Student: Which surface of the target, a DRBM domain-containing protein from Pleocyemata, does this nanobody cover?

Target: MKAESNFPFQSTEPVKVPNPAKQVPEGAASMHPVMVLHQMKPGLLYNTNQTTRDNKSFFTVTADIDGKEFSGKGTNVKKAKFFLANTAILGLYGVESTFEISA

Starting nanobody: EVQLVESGGGLVQAGGSLRLFCAASGFTVSEYNMAWLRQAPGKRREWVALITIGGNTHYADSVKDRFTISRDNAKNTVSLQMNSLKPEDTAIYFCARDFGEGYGLWGQGTQVTVSS

Structure prediction before any mutation:
């Protein structure tokens, strides 16, 4: 039996307008990645979806940033948003985060 | 059990090409952000390439236009095509899932050595 992934994305109005040239904050690698992302993209809108697979609930957070979709997945919205932001700041700004999230 | 196994490394002359493979088990690669990182002896591990859950790709400036990350969902693998290799690309290359602090590098990595 194949478990089909059901990730209906709740549609929100993602921010599509490029920000003016902003500088990556000093010390960005040690900052919370969500904070870094919000400083670079104020007003960024996130879509959150919950799905169940093999009797476990997962949260998927997505955002469209500069015409590219980023996502994160986790056992709660906070972790999903963290992984989205961690990935986005790496791909967009070259920031390799060393920030550790607590359980 | 989550496992990543890198392969495809070797010795190549400058200007040459290699293709690295990362076989994943215990999870589906298309459900996670996946990355390649590298570490030269005595140096800090550095990011190389990223493929997002949605399939968008991103690269470090030092490898942009020379390296291509891709994934094969049928084989549950991620690969890194490396062209126009330079001696400074010499490193152990690691495949990573969610390259944040939640998970480190999996497996032993694969050595790439570029001779002049």
């Amino acid at each position: 039996m194949k478990a089909e992934s059901n990730f209906p994305f709740q549609s929100t109005e993602p921010v599509k307008v490029p920000n003016p040239a902003k500088q990556v904050p000093e010390g960005a690698a040690s900052m919370h990645p969500v904070m870094v992302l919000h400083q670079m993209k104020p007003g960024l809108l996130y879509n959150t979806n919950q799905t169940t697979r093999d009797n476990k609930s997962f949260f998927t957070v997505t955002a469209d940033i500069d015409g590219k979709e980023f996502s994160g997945k986790g056992t709660n919205v906070k972790k999903a948003k963290f992984f989205l932001a961690n990935t986005a700041i790496l791909g967009l700004y070259g920031v390799e985060s060393t920030f550790e999230i607590s359980a | 059990e989550v496992q990543l196994v890198e392969s495809g490394g070797g010795l190549v002359q400058a200007g040459g090409s290699l293709r690295l493979f990362c076989a994943a088990s215990g999870f589906t690669v298309s459900e996670y952000n996946m990355a390649w990182l590298r570490q030269a002896p005595g140096k800090r591990r550095e990011w190389v390439a990223l493929i997002t859950i949605g399939g968008n790709t991103h690269y470090a400036d030092s490898v942009k236009d020379r390296f291509t990350i891709s994934r094969d969902n049928a084989k549950n693998t991620v690969s890194l095509q490396m062209n126009s290799l330079k001696p400074e690309d010499t490193a152990i290359y690691f495949c990573a899932r969610d390259f944040g602090e939640g998970y480190g590098l999996w497996g032993q990595g694969t050595q790439v050595t570029v001779s002049s």

Tutor: It lies across a strand carrying the target's E69, F70 and S71, a helix carrying F83, T87 and L90, and the loop that follows. Nanobody numbering is sequential along the chain. Every structure and effect here is predicted, and none rests on a binding measurement.

Student: With the starting nanobody as the current lead, do E31R, N33Y, L50R and I53L cost us binding?

Tutor: Yes, the predicted loss is large, and no reliable pose emerges. In CDR1, E31 forms salt bridges with the target's R53 and K73, which arginine would probably repel. Tyrosine may also crowd the site where the binder's N33 hydrogen-bonds to the target's S71 backbone and T87. With two CDR2 mutations alongside, the cause stays open.

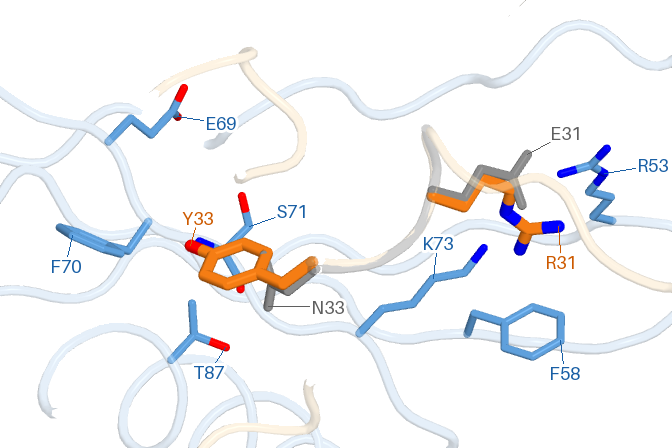
N33Y and E31R on the earlier pose near the target's R53, S71, K73 and T87, with old side chains gray, new ones orange and target residues blue. Dashes in these pictures mark polar contacts in a single prediction; the text goes by what most predictions agree on, which may be fewer bonds.

Student: Is the L50T, N56T candidate worth synthesizing for tighter binding?

Tutor: No, it is predicted to bind far worse, with no dependable placement. In CDR2, L50 rests on the target's T87, and N56 hydrogen-bonds to the target's E69 backbone. Threonine may be too short for either job.

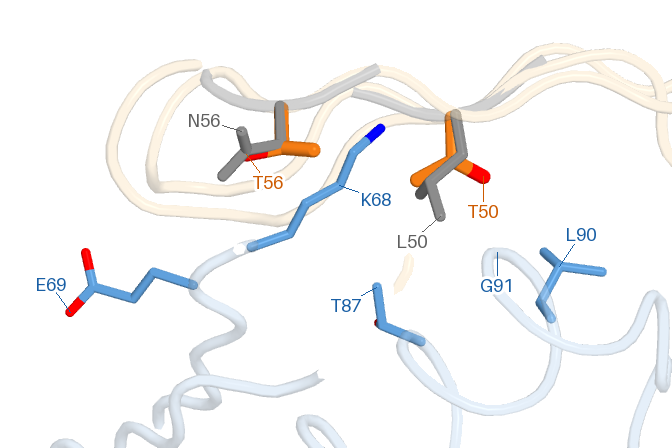
L50T and N56T on the earlier pose, near the target's E69 and T87.

Student: What's the binding outcome of N33S with F99L?

Tutor: A large predicted reduction, leaving the pose uncertain. Serine may fall short of N33's hydrogen-bond partners, while leucine offers less surface than the CDR3 ring of F99, which lies against the target's L90.

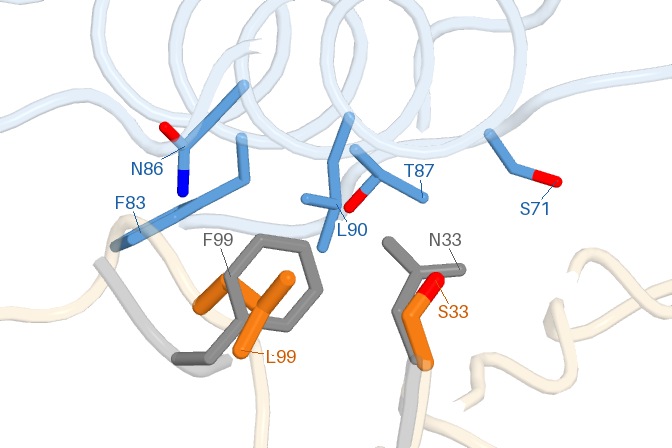
F99L and N33S on the earlier pose, near the target's S71, T87 and L90.

Student: Do N33D, N56H, F99Y and E101T cost us anything?

Tutor: Yes, modelled binding drops sharply, and the model cannot place the binder reliably. Removing its E101 should ease repulsion from the target's E100. However, aspartate lacks N33's side-chain hydrogen-bond donor, and the contacts with the target's E69 and L90 may suffer too.

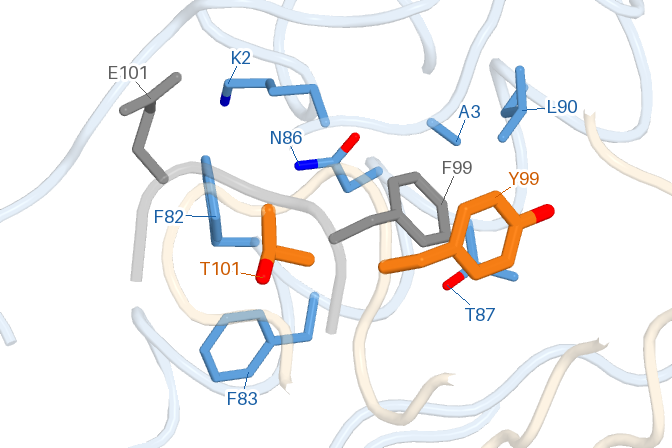
F99Y and E101T near the target's F83, N86, T87 and L90.

Student: Would T57L with F99N be worth making?

Tutor: No, expect much weaker binding and no settled pose. T57 in CDR2 has no lasting target contact, so I suspect the small, polar asparagine, a poor partner for the target's L90. An indirect effect of T57L remains possible.

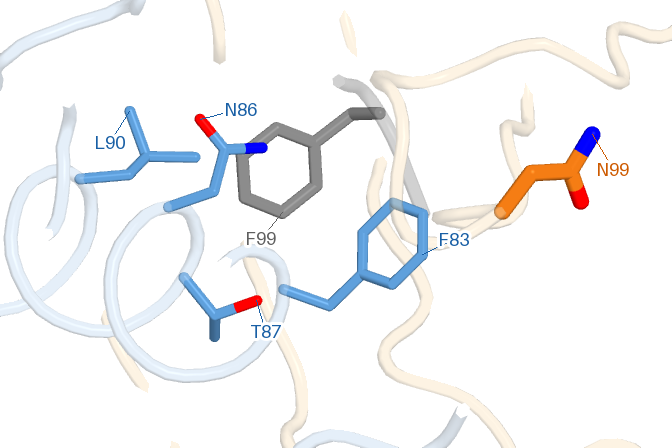
F99N on the earlier pose, near the target's T87 and L90.

Student: What comes of E31Y with G54S?

Tutor: A steep predicted decline, without a trustworthy pose. Tyrosine cannot form E31's salt bridges. G54 in CDR2 only grazes the target's S71, but glycine may allow a turn that serine strains.

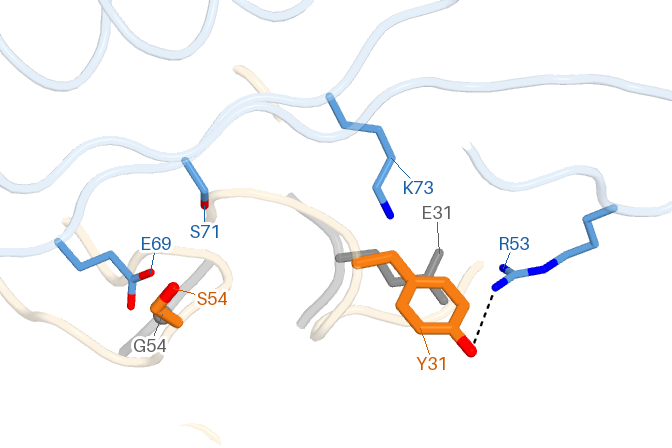
E31Y and G54S near the target's R53, S71 and K73.

Student: Is there a cost to N33D with L50H?

Tutor: Yes, a heavy one in the prediction, and no clear pose. Both original residues touch the target's T87, so adding a charge and a polar ring may spoil that shared site.

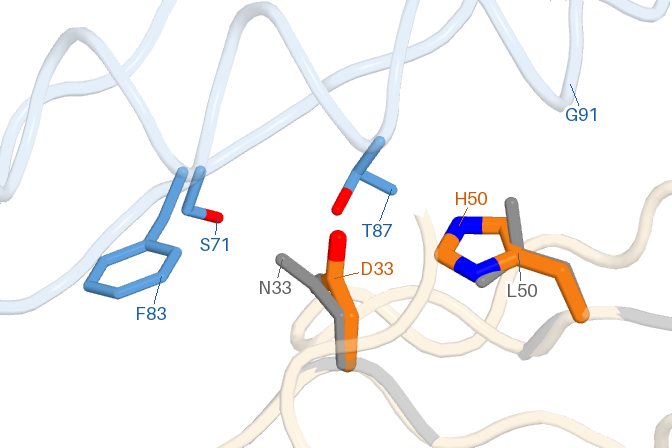
N33D and L50H on the earlier pose, near the target's S71 and T87.

Student: Does E31D with G54D merit synthesis?

Tutor: No, computed binding is far poorer and the placement doubtful. D31 keeps the charge but has less reach toward the target's R53 and K73. D54 might strain the loop or repel the target's E69.

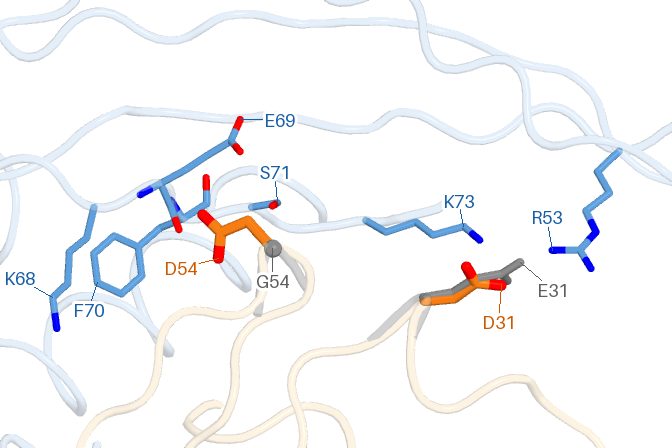
E31D and G54D on the earlier pose, near the target's R53, E69 and K73.

Student: What's the outcome of N56R, G100S, G102K and Y103F?

Tutor: A large predicted improvement, making this the current lead. The pose shifts, and R56 trades the old backbone hydrogen bond for packing against the target's K68.

CDR3 positions that had little or no contact now engage. S100 meets the target's F82 and hydrogen-bonds to its E100. K102 lies along that glutamate, bonding to it through its own backbone, and also bonds to the target's I101 backbone. F103 nestles among the target's K79, F83, I101 and A103, while framework R45 gains a salt bridge to the target's E96. The broader CDR3 contact plausibly helps, though no single mutation can take the credit.

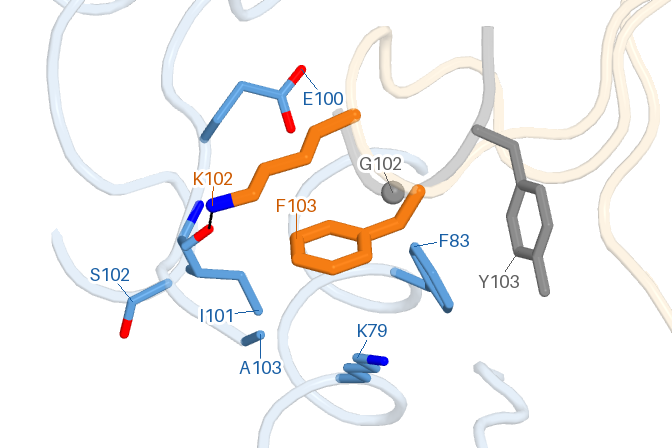
Y103F and G102K near the target's K79, F83, E100 and I101, with the old binder laid onto the new pose.

Student: Do N33Q and K102F cost us binding?

Tutor: Yes, predicted binding collapses, with no convincing pose. Glutamine keeps N33's amide but may overshoot the target's S71 and T87. Phenylalanine probably suits the target's acidic E100 less well than lysine does.

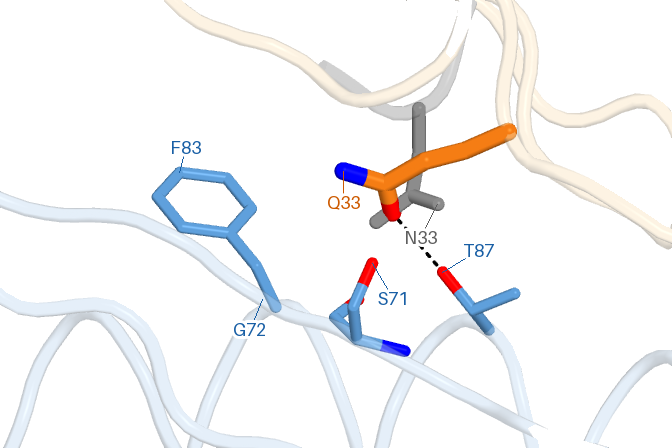
N33Q near the target's S71, G72, F83 and T87.

Student: Is F99R with F103Y worth synthesizing?

Tutor: No, it is predicted to bind worse. R99 gives up packing on the target's N86 and L90 and only brushes F83 and N86, while Y103 holds no steady contact. The pose moves, adding some contacts elsewhere but breaking the binder's E31 bridge to the target's K73. Both CDR3 sites seem to prefer nonpolar side chains.

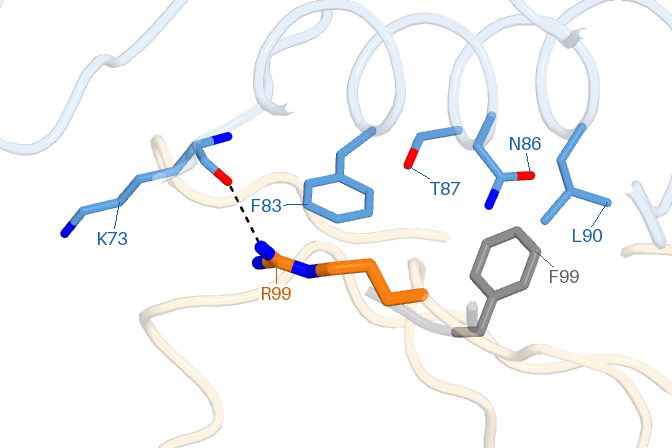
F99R near the target's F83, N86, T87 and L90.

Student: How does binding respond to I53V with F103V?

Tutor: With a predicted improvement, so this becomes the current lead. V53 keeps the target's S71 but loses G72. V103 exchanges the target's K79 for F82, retaining F83, I101 and A103. A compact nonpolar group may fit there more easily, but the pose shifts and the binder's R45 loses its salt bridge, so the contacts explain the gain only partly.

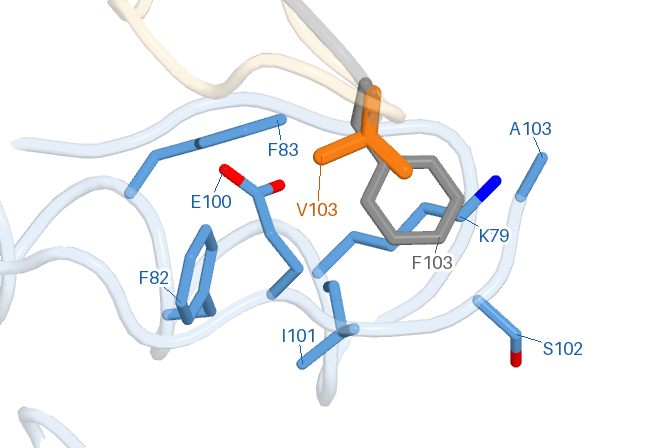
F103V near the target's K79, F82, F83, I101 and A103.

Student: Do we pay anything for N33L, R56F, D98R and F99I?

Tutor: Yes, a large predicted loss, with the pose unresolved. Leucine cannot make N33's side-chain hydrogen bonds, and D98R reverses a CDR3 charge beside the target's F83. The other mutations alter side chains touching the target's K68 and L90, so any could contribute.

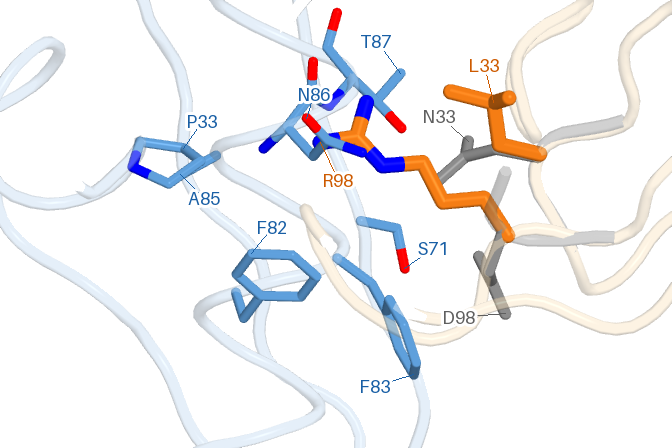
N33L and D98R on the earlier pose, near the target's S71, F83 and T87.

Student: Should I make E31I, Y32R, V53A and R56G for tighter binding?

Tutor: No, it is expected to bind far worse and finds no reliable position. In the current lead, E31 and Y32 contact the target's K73, while V53 and R56 touch its S71 and K68. Changing all of them may loosen the hold along that strand.

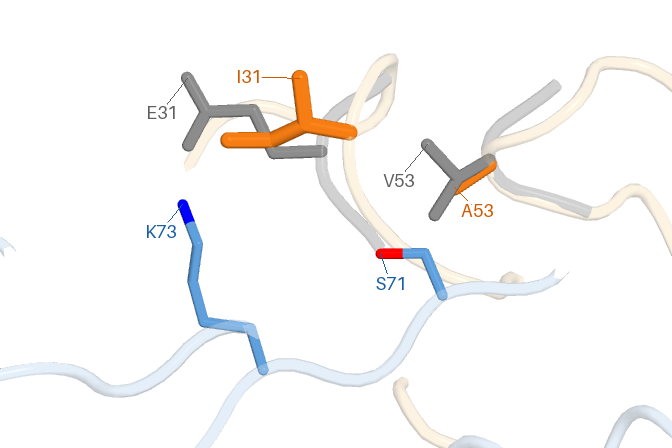
E31I and V53A on the earlier pose, near the target's S71 and K73.

Student: What's the result of Y32P, V53D, R56N and F99L?

Tutor: A large predicted reduction, again without a credible pose. Proline may distort CDR1, and aspartate puts charge where valine meets the target's S71. The smaller N56 and L99 may also cover less of the target's K68 and L90.

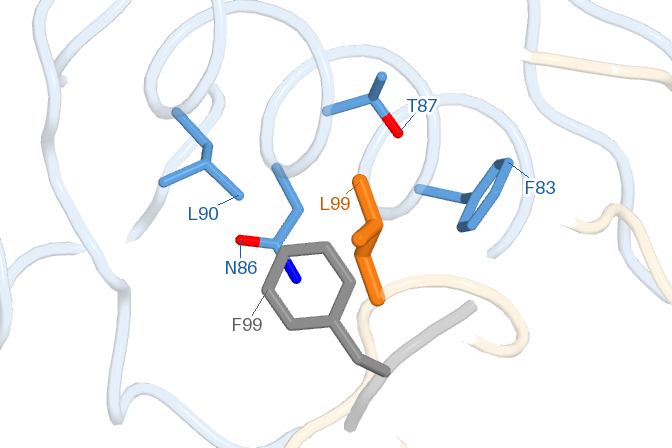
F99L near the target's F83, N86, T87 and L90.

Student: Do Y32R and E101P cost us anything?

Tutor: No, predicted binding improves, and this is now the current lead. R32 gives up tyrosine's contact with the target's K73 and just skims F83. P101 swaps a backbone hydrogen bond to the target's E100 for packing on its T98. Proline may help by stiffening CDR3 and removing a negative charge near that glutamate, though its effect isn't isolated.

As the pose shifts, the binder's E31 loses its salt bridge and the framework settles differently. Its L37 and R45 take over the target's E96 from W47, which now hydrogen-bonds to the target's L90 backbone.

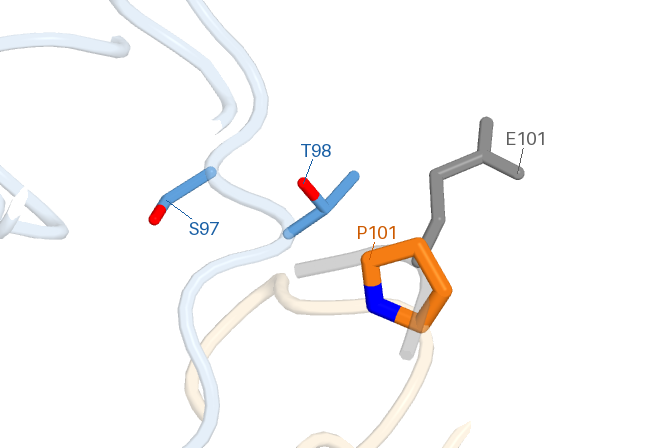
E101P near the target's S97 and T98, with the old binder laid onto the new pose.

Student: Is the T52V, V53M, R56I, F99Y candidate worth synthesizing?

Tutor: No, it is predicted to bind far worse. Valine lacks the hydroxyl with which T52 bonds to the target's S71, and isoleucine loses the salt bridge R56 now makes with the target's E69. M53 and Y99 lose the target's K73 and T87, respectively. The new framework contacts vanish too, and gains elsewhere apparently cannot compensate.

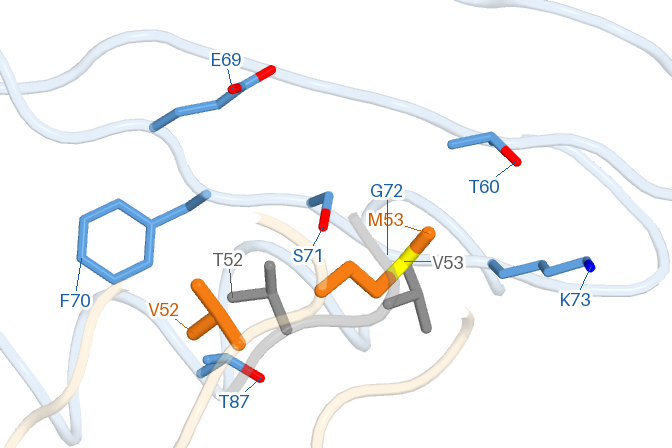
V53M and T52V near the target's F70, S71, G72 and K73.

Student: What's the binding outcome of E31L with D98E?

Tutor: No meaningful predicted shift, so the current lead stays. E31 is by now only faintly in contact, and leucine rests against the target's K73. E98, like aspartate, packs against the target's F83 and bonds to N86 through its own backbone, which may explain the tolerance.

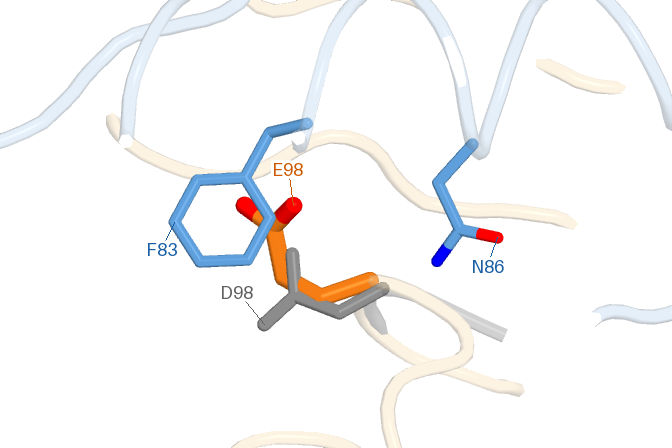
D98E near the target's F83 and N86.

Student: Do T52N and R56Y cost us binding?

Tutor: Yes, the predicted loss is large. N52 trades the target's F70 and S71 for a hydrogen bond to the E69 backbone. Y56 reaches the target's K68, F70 and G91 but cannot keep the salt bridge. The pose shifts and the framework's L37 and R45 release the target's E96, so the added contacts seem a poor exchange.

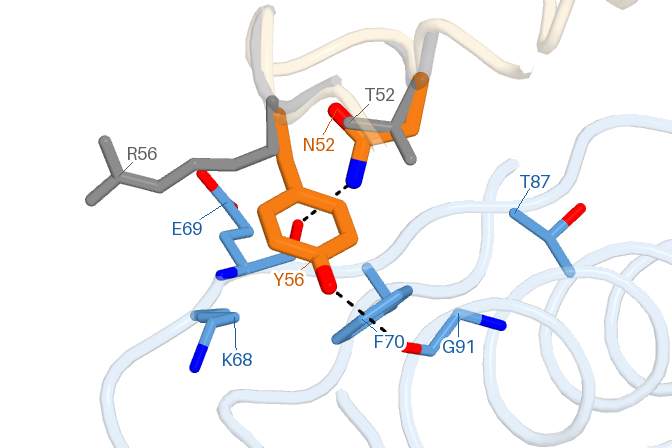
R56Y and T52N near the target's K68, E69, F70 and G91, with the old binder laid onto the new pose.

Student: Which design is best overall?

Tutor: The one carrying Y32R, I53V, N56R, G100S, E101P, G102K and Y103V. It is predicted to bind far better than the start, and its modelled interface is confident.

Final nanobody: EVQLVESGGGLVQAGGSLRLFCAASGFTVSERNMAWLRQAPGKRREWVALITVGGRTHYADSVKDRFTISRDNAKNTVSLQMNSLKPEDTAIYFCARDFSPKVGLWGQGTQVTVSS

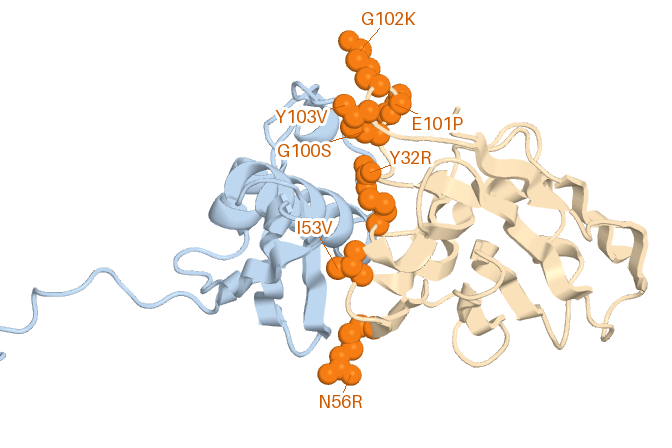
The final complex, with the target pale blue, the binder pale orange and side chains that differ from the start as orange spheres.

Student: So what does this target want from a binder?

Tutor: Along the strand, the predictions favor asparagine at binder position 33 to bridge the target's S71 and T87, threonine at 52 to bond to S71, and arginine at 56 to pair with E69. The binder's V53, G54 and H58 complete that edge.

On the helix, they favor nonpolar side chains: the binder's W47, L50 and F99 against the target's T87, L90 and G91, and a compact V103 by its F82. Toward the acidic tail, they favor the binder's L37 and R45 at the target's E96, P101 at T98, and K102 at E100.

They argue against replacing the binder's N33, L50, T52 or F99, removing R56's charge, or putting a polar group at 103, while positions 31 and 98 look more forgiving in the final pose. Since every candidate combines mutations, each preference remains an inference.